Interviewer: The target is a bacterial macro domain-containing protein, with this sequence: MTTKLTLVETDICTLAVDGIVNAANQSLLGGGGVDGAIHRAAGPQLLEACRQLQGCETGKAKITPGFNLPARYVIHTVGPIFQAGHAQQAAQLADCYRNAIVLATQYQLKTLAFPAISTGAYGYPENEACKIAVDAITEACSEVTTLRKVYLCAVEPRIYNAWLQALQSSTLH

The starting minibinder is: QEERYRRVIEAIIRYAVREGITREEAIRLLLRVARAAGLDQDELHELVFLFEQEWERYRRRHGRLPQ

Designer: Every structure and binding outcome here is a model's prediction, and none is an experimental finding.

Interviewer: The first mutant changes the binder's A to R at position 11, F to D at 49 and Q to D at 67. Would it bind less well than its parent, the starting design?

Designer: No, about as well by prediction, so the parent stays. Position 11 is away from the target. F49, on the binder's third helix, rests against the target's S27, while D49 hydrogen bonds to that residue's backbone. At the tail, D67 turns a hydrogen bond with the target's R40 into a salt bridge. The loss of a salt bridge between binder E24 and target R158 may offset this.

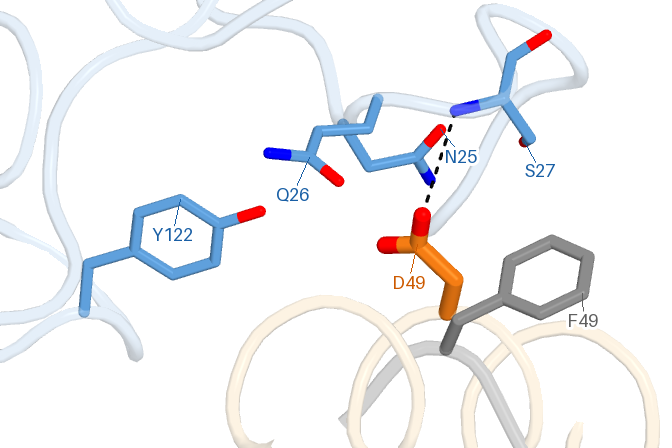
F to D at 49 near the target's N25, Q26 and S27, with the old side chain gray, the new one orange and target residues blue. Only one of the repeated predictions is pictured each time, with dashes for its possible hydrogen bonds; the text follows the consensus of the predictions, so the two can differ.

Interviewer: Take R to D at position 23, Q to F at 41 and F to T at 49. Does predicted affinity rise or fall?

Designer: It falls. Binder Q41 hydrogen bonds to the target's Q83 and I81 backbone. A phenyl ring can do neither, although it lies against target P80 and H86. D23 also largely loses touch with target G32, while T49 still meets S27. Either loss could be responsible.

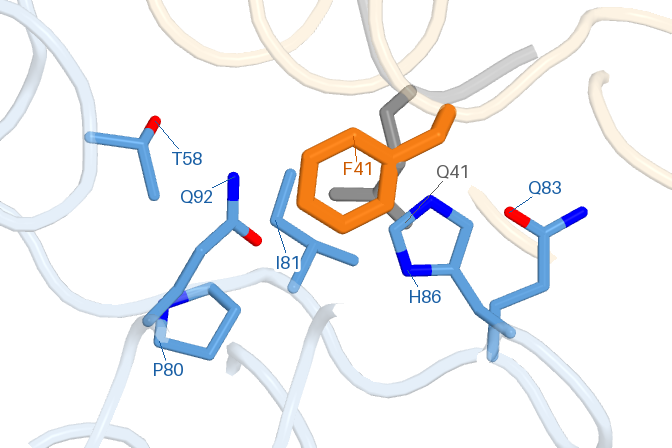
Q to F at 41, with the target's P80, I81, Q83 and H86.

Interviewer: Might L to A at position 31, L to I at 44 and F to I at 49 be expected to bind more poorly?

Designer: No, modelled binding is similar. Both leucines touch the target's I81. I44 keeps that contact, but the small A31 hardly reaches it. I49 spreads along the target loop from N25 to S27, which may compensate.

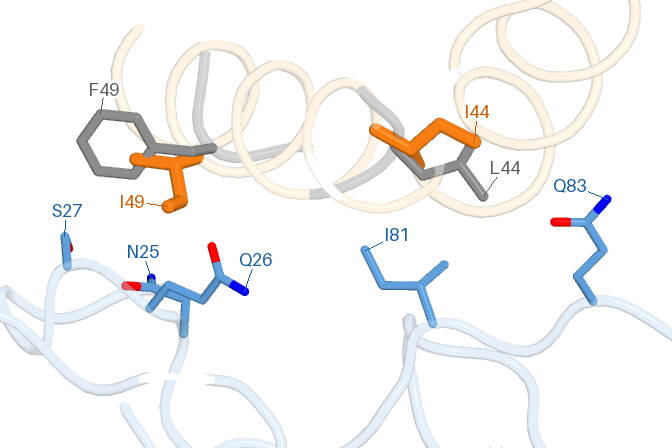
F to I at 49 and L to I at 44, near the target's N25, S27 and I81.

Interviewer: Can R to N at position 23, F to D at 49 and Q to D at 67 out-bind the parent?

Designer: Yes, in the prediction, and this becomes the new parent. On the second helix, R23 merely leans on the target's G32, whereas N23 also hydrogen bonds to its backbone. A short amide suits a glycine loop, where the backbone is exposed. D67 pairs with target R40, and D49 only grazes the target. Those aspartates gave no net gain in the first mutant, which points toward N23, though it is never changed alone.

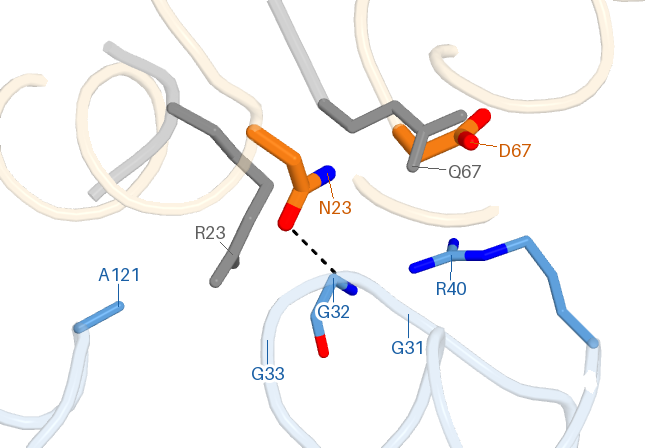
R to N at 23 and Q to D at 67, with the target's G32 and R40.

Interviewer: Would R to A at position 4, R to K at 28 and R to T at 64 weaken binding?

Designer: No, computed binding holds level, and the parent stays. Positions 4 and 64 make no lasting contact. K28 still lies against the target's A121 but drops the arginine's hydrogen bond to the G120 backbone, so that bond looks dispensable.

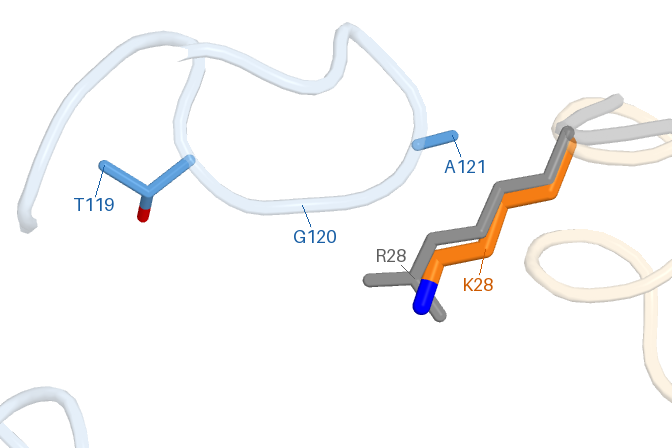
R to K at 28, beside the target's T119, G120 and A121.

Interviewer: Explain whether E to V at position 24, L to Y at 31 and V to N at 48 gain or lose affinity.

Designer: They are predicted to lose a great deal. Binder V48 sits against the target's I81 and Y122. N48 hydrogen bonds to Y122 but puts a polar amide on a greasy patch, which the bulky Y31 may also crowd. V24 gives up a hydrogen bond to the target's A121 backbone, and binder N23 comes away from G32. The blame cannot be divided among the changes.

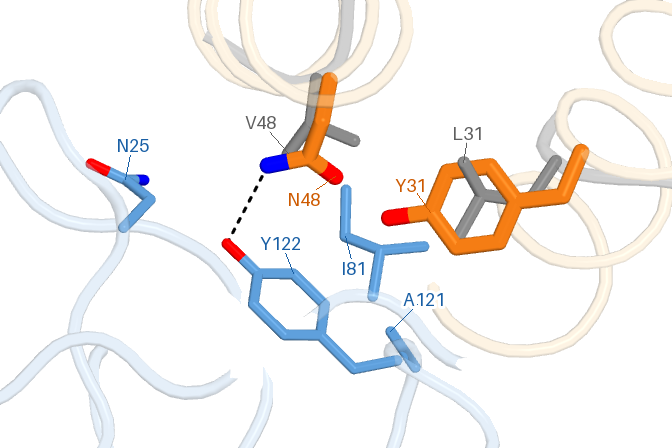
L to Y at 31 and V to N at 48, around the target's I81 and Y122.

Interviewer: Might E to D at position 24, I to F at 27 and L to I at 31 bind more poorly?

Designer: Yes, poorer binding is expected. F27 reaches past the target's A121 to Y122, but D24 and I31 now only brush the target. Binder R35 and L39 lose their hydrogen bonds to target Y122 and Q83. Perhaps the larger ring shifts the second helix.

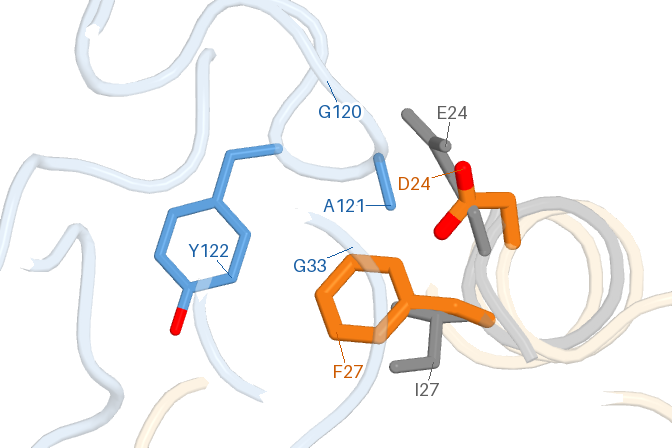
E to D at 24 and I to F at 27, near the target's G33, A121 and Y122.

Interviewer: Can E to D at position 24, R to S at 28 and D to A at 67 beat the parent?

Designer: No, they tie in the model. D24 trades a hydrogen bond to the target's A121 backbone for one to G33. S28 scarcely reaches A121, and A67 cannot form the salt bridge with R40, so neither contact seems essential. Since D24 is tolerated here, suspicion for the previous loss moves toward F27 or I31.

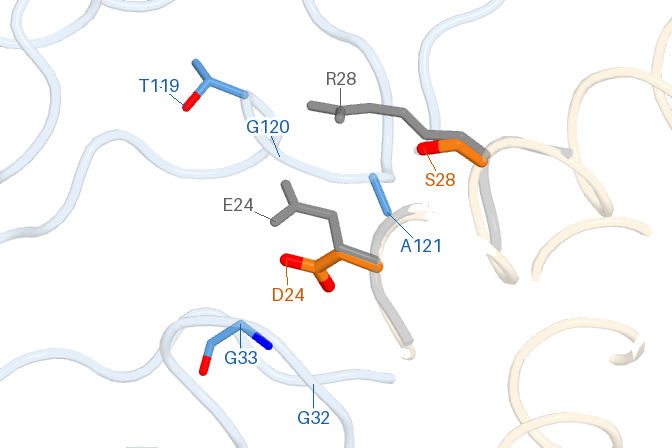
E to D at 24 and R to S at 28, between the target's G33 and A121.

Interviewer: Would I to L at position 27, V to I at 33 and E to D at 52 bind less well?

Designer: No, they are predicted to bind better, and all are carried into the new parent. Binder E52 lies against the target's G31. The shorter D52 keeps that contact and adds a hydrogen bond to N25, apparently placing its carboxylate within reach of the amide. L27 covers target A121 as isoleucine did, and position 33 is outside the interface. The new bond is a plausible cause, but it is not isolated.

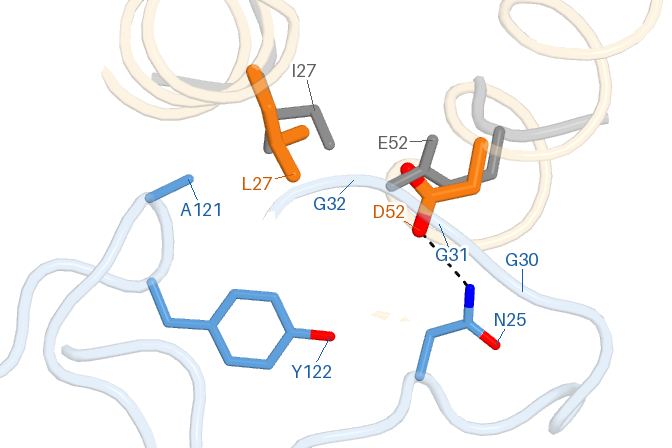
E to D at 52 and I to L at 27, with the target's N25, G31 and A121.

Interviewer: What about L to Q at position 27, H to Y at 45 and V to M at 48: a gain or a loss?

Designer: A large predicted loss. Binder H45 nestles among the target's Q26, T58 and I81, hydrogen bonding to T58. The longer Y45 leaves T58 and bonds to the I81 backbone. M48 loses touch with target Y122, as does binder L31, and Q27 brings a polar group against A121. This region seems to demand a close fit in size and polarity.

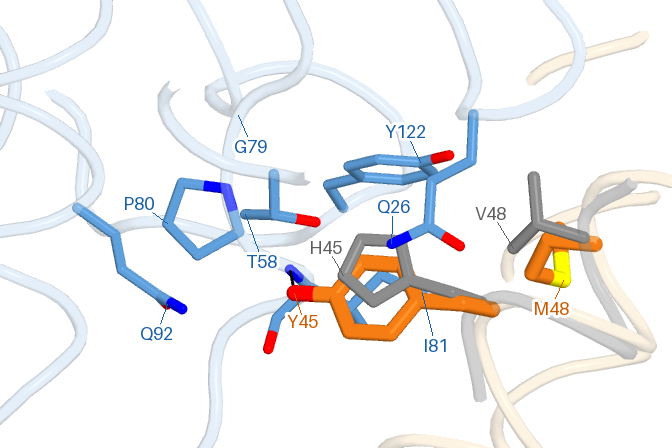
H to Y at 45 and V to M at 48, among the target's T58, I81 and Y122.

Interviewer: Should we expect poorer binding from E to R at position 24, L to Q at 44 and D to F at 49?

Designer: Yes, far poorer in the model, even though R24 replaces a like-charge approach to the target's E156 with a salt bridge. Q44 hydrogen bonds to target Q83 but abandons the leucine's nonpolar contact with I81. F49 forfeits the aspartate's hydrogen bonds to the Q26 and S27 backbone. Earlier mutants swap F49 with little net effect, so I suspect Q44, without clearing R24.

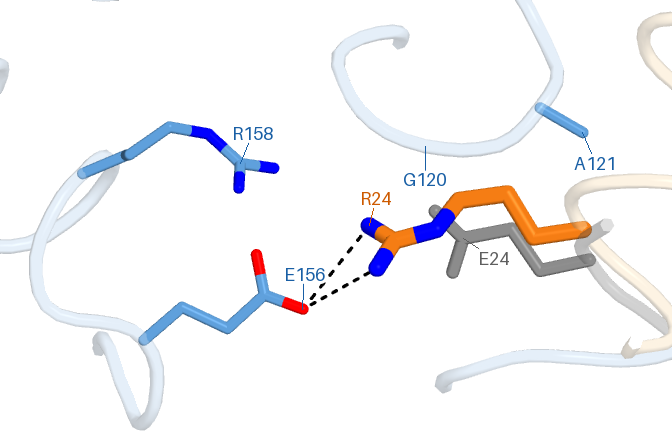
E to R at 24, with the target's G120, A121, E156 and R158.

Interviewer: Can E to S at position 24, R to K at 28 and A to R at 36 outdo the parent?

Designer: No, the prediction is a tie. S24 and K28 remove like-charge approaches to the target's E156 and R158, but serine makes only glancing contact and lysine lacks the G120 hydrogen bond. These effects may cancel. R36 does not engage the target.

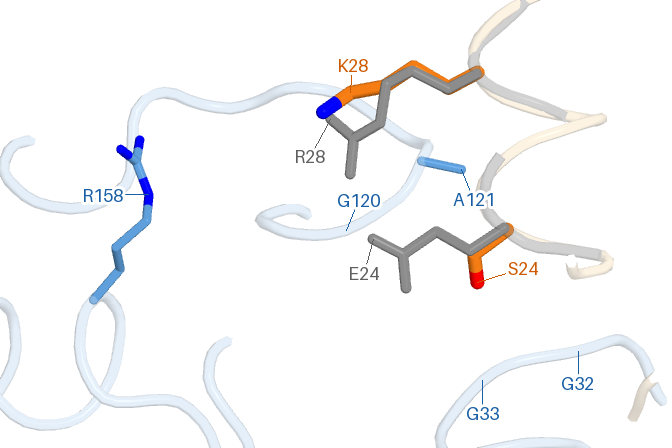
E to S at 24 and R to K at 28, near the target's G33, A121 and R158.

Interviewer: Would E to K at position 19, E to S at 24 and R to K at 59 bind less well?

Designer: No, about equally, as computed. S24 leaves the target's G120 and A121 and hydrogen bonds to the G33 backbone. K59 keeps a positive charge near target R40, just as arginine does, and position 19 is off the interface.

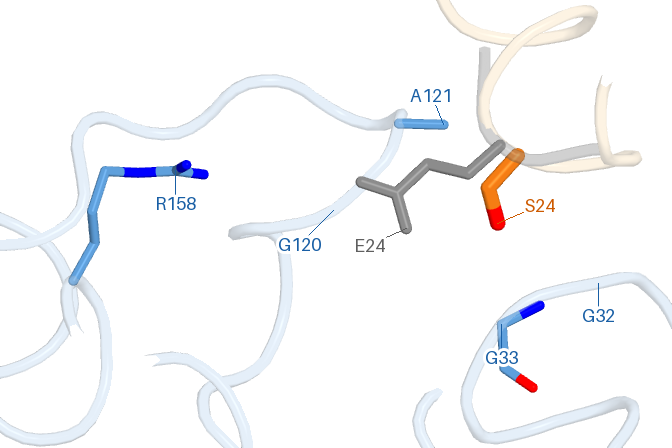
E to S at 24, beside the target's G32, G33 and A121.

Interviewer: Do I to V at position 12, E to S at 24 and R to K at 28 gain or lose affinity?

Designer: Neither; predicted affinity is conserved. S24 again finds the target's G33 backbone, and K28 keeps the A121 contact without the G120 bond. Position 12, on the first helix, has no target partner.

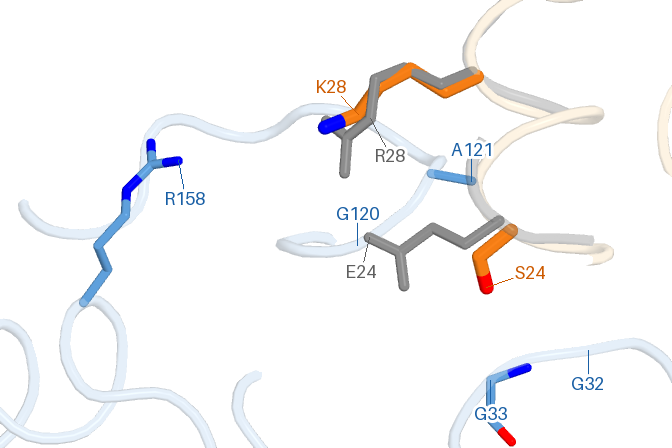
E to S at 24 and R to K at 28, with the target's G33, G120 and A121.

Interviewer: Might V to L at position 8, G to D at 20 and R to K at 28 bind more poorly?

Designer: No, similar binding is expected. Only position 28 touches the target. Lysine there sheds both the G120 bond and the unfavorable approach to R158, while binder E24 picks up a hydrogen bond to the A121 backbone.

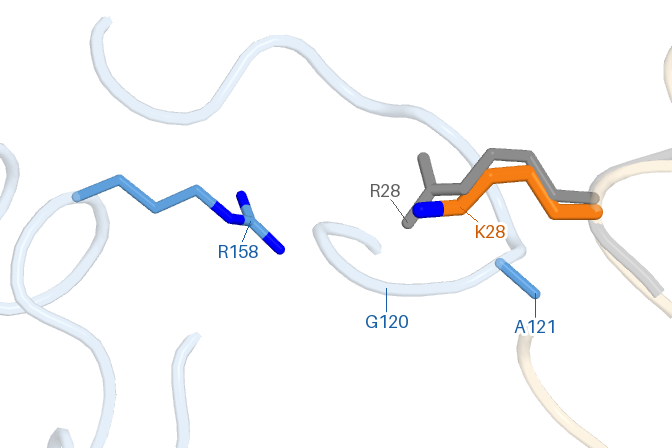
R to K at 28, near the target's G120, A121 and R158.

Interviewer: Can E to S at position 24, R to K at 28 and E to A at 56 out-bind the parent?

Designer: No, they draw level in the model. S24 bonds to target G33, K28 rests on A121, and position 56 makes no steady contact. Relieving the like charges at this edge repeatedly brings no net benefit.

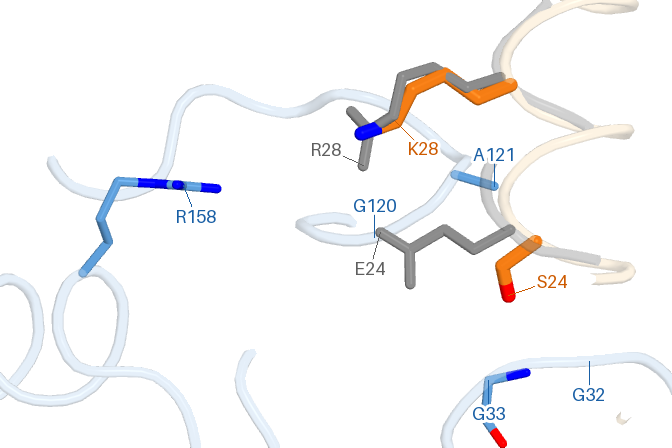
E to S at 24 and R to K at 28, alongside the target's G33, A121 and R158.

Interviewer: Would L to F at position 44, D to L at 49 and D to E at 52 bind less well?

Designer: No, about as well by prediction. F44 stays on the target's I81 and extends to Q83, consistent with a preference for nonpolar side chains there. L49 lies along N25 to S27 without the aspartate's hydrogen bonds, and E52 loses the N25 bond. Added nonpolar contact may make up for these, or the D52 bond may matter less than it appeared to.

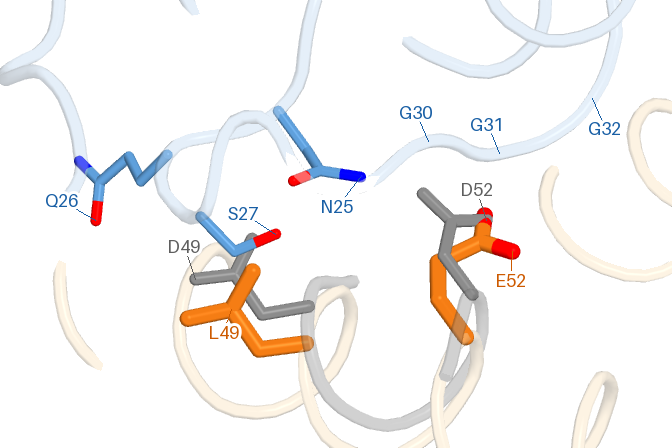
D to L at 49 and D to E at 52, along the target's N25, S27 and G31.

Interviewer: Explain whether L to P at position 27, L to Y at 44 and H to F at 45 gain or lose affinity.

Designer: Predicted affinity drops sharply. The model cannot place this mutant reliably, so there are no new contacts to read. In the parent these residues meet the target's A121, I81 and T58. From chemistry alone, proline could disrupt the second helix, and phenylalanine cannot reproduce the histidine's hydrogen bond to T58.

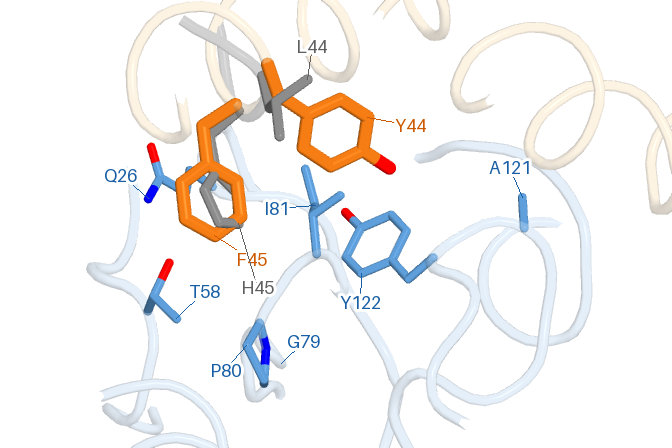
H to F at 45 and L to Y at 44, laid onto the parent's pose near the target's T58 and I81.

Interviewer: Might N to Q at position 23, E to R at 46 and D to G at 49 be expected to bind more poorly?

Designer: No, modelled binding is similar. Q23 keeps an amide against the target's G32 and also reaches G31. R46 stays clear of the target. G49 gives up the aspartate's contacts with Q26 and S27, suggesting they are not essential.

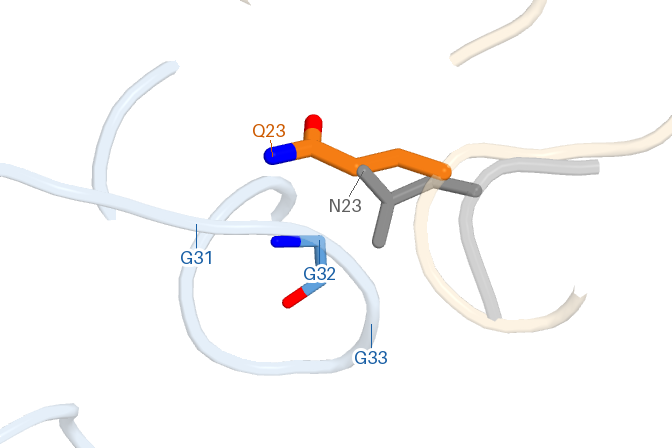
N to Q at 23, beside the target's G31, G32 and G33.

Interviewer: Which design comes out best?

Designer: The ninth mutant, which carries N23, L27, I33, D49, D52 and D67. It is predicted to bind far better than the start, with a confidently modelled interface: QEERYRRVIEAIIRYAVREGITNEEALRLLLRIARAAGLDQDELHELVDLFDQEWERYRRRHGRLPD

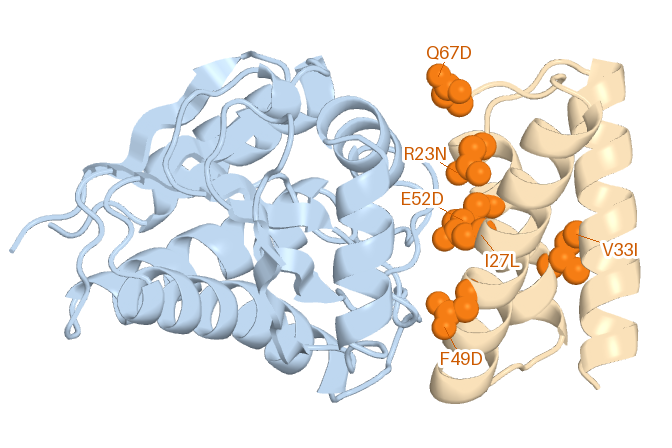
The final complex, with the target pale blue, the binder pale orange and side chains that differ from the start as orange spheres.

Interviewer: What does this target want from a binder?

Designer: The predictions favor nonpolar cover for the target's I81, Y122 and A121, supplied by binder L27, L31, L44 and V48. Around that, they favor keeping well-placed hydrogen bonds: H45 to target T58, Q41 to Q83 and the I81 backbone, and R35 to the F82 and Y122 backbone. Near the target's glycine loop, the improved designs use an amide at binder position 23 and then an aspartate at 52. Binder positions 28, 49 and 67 are forgiving, and 24 accepts E, D or S.

Because the changes come in groups, the warnings are inferences. The predictions argue against polar side chains at binder positions 27, 44 and 48, aromatic replacements at 27, 31, 41 and 45, and proline within the second helix. An extra salt bridge at the edge is not predicted to rescue a mutant that disturbs the nonpolar center.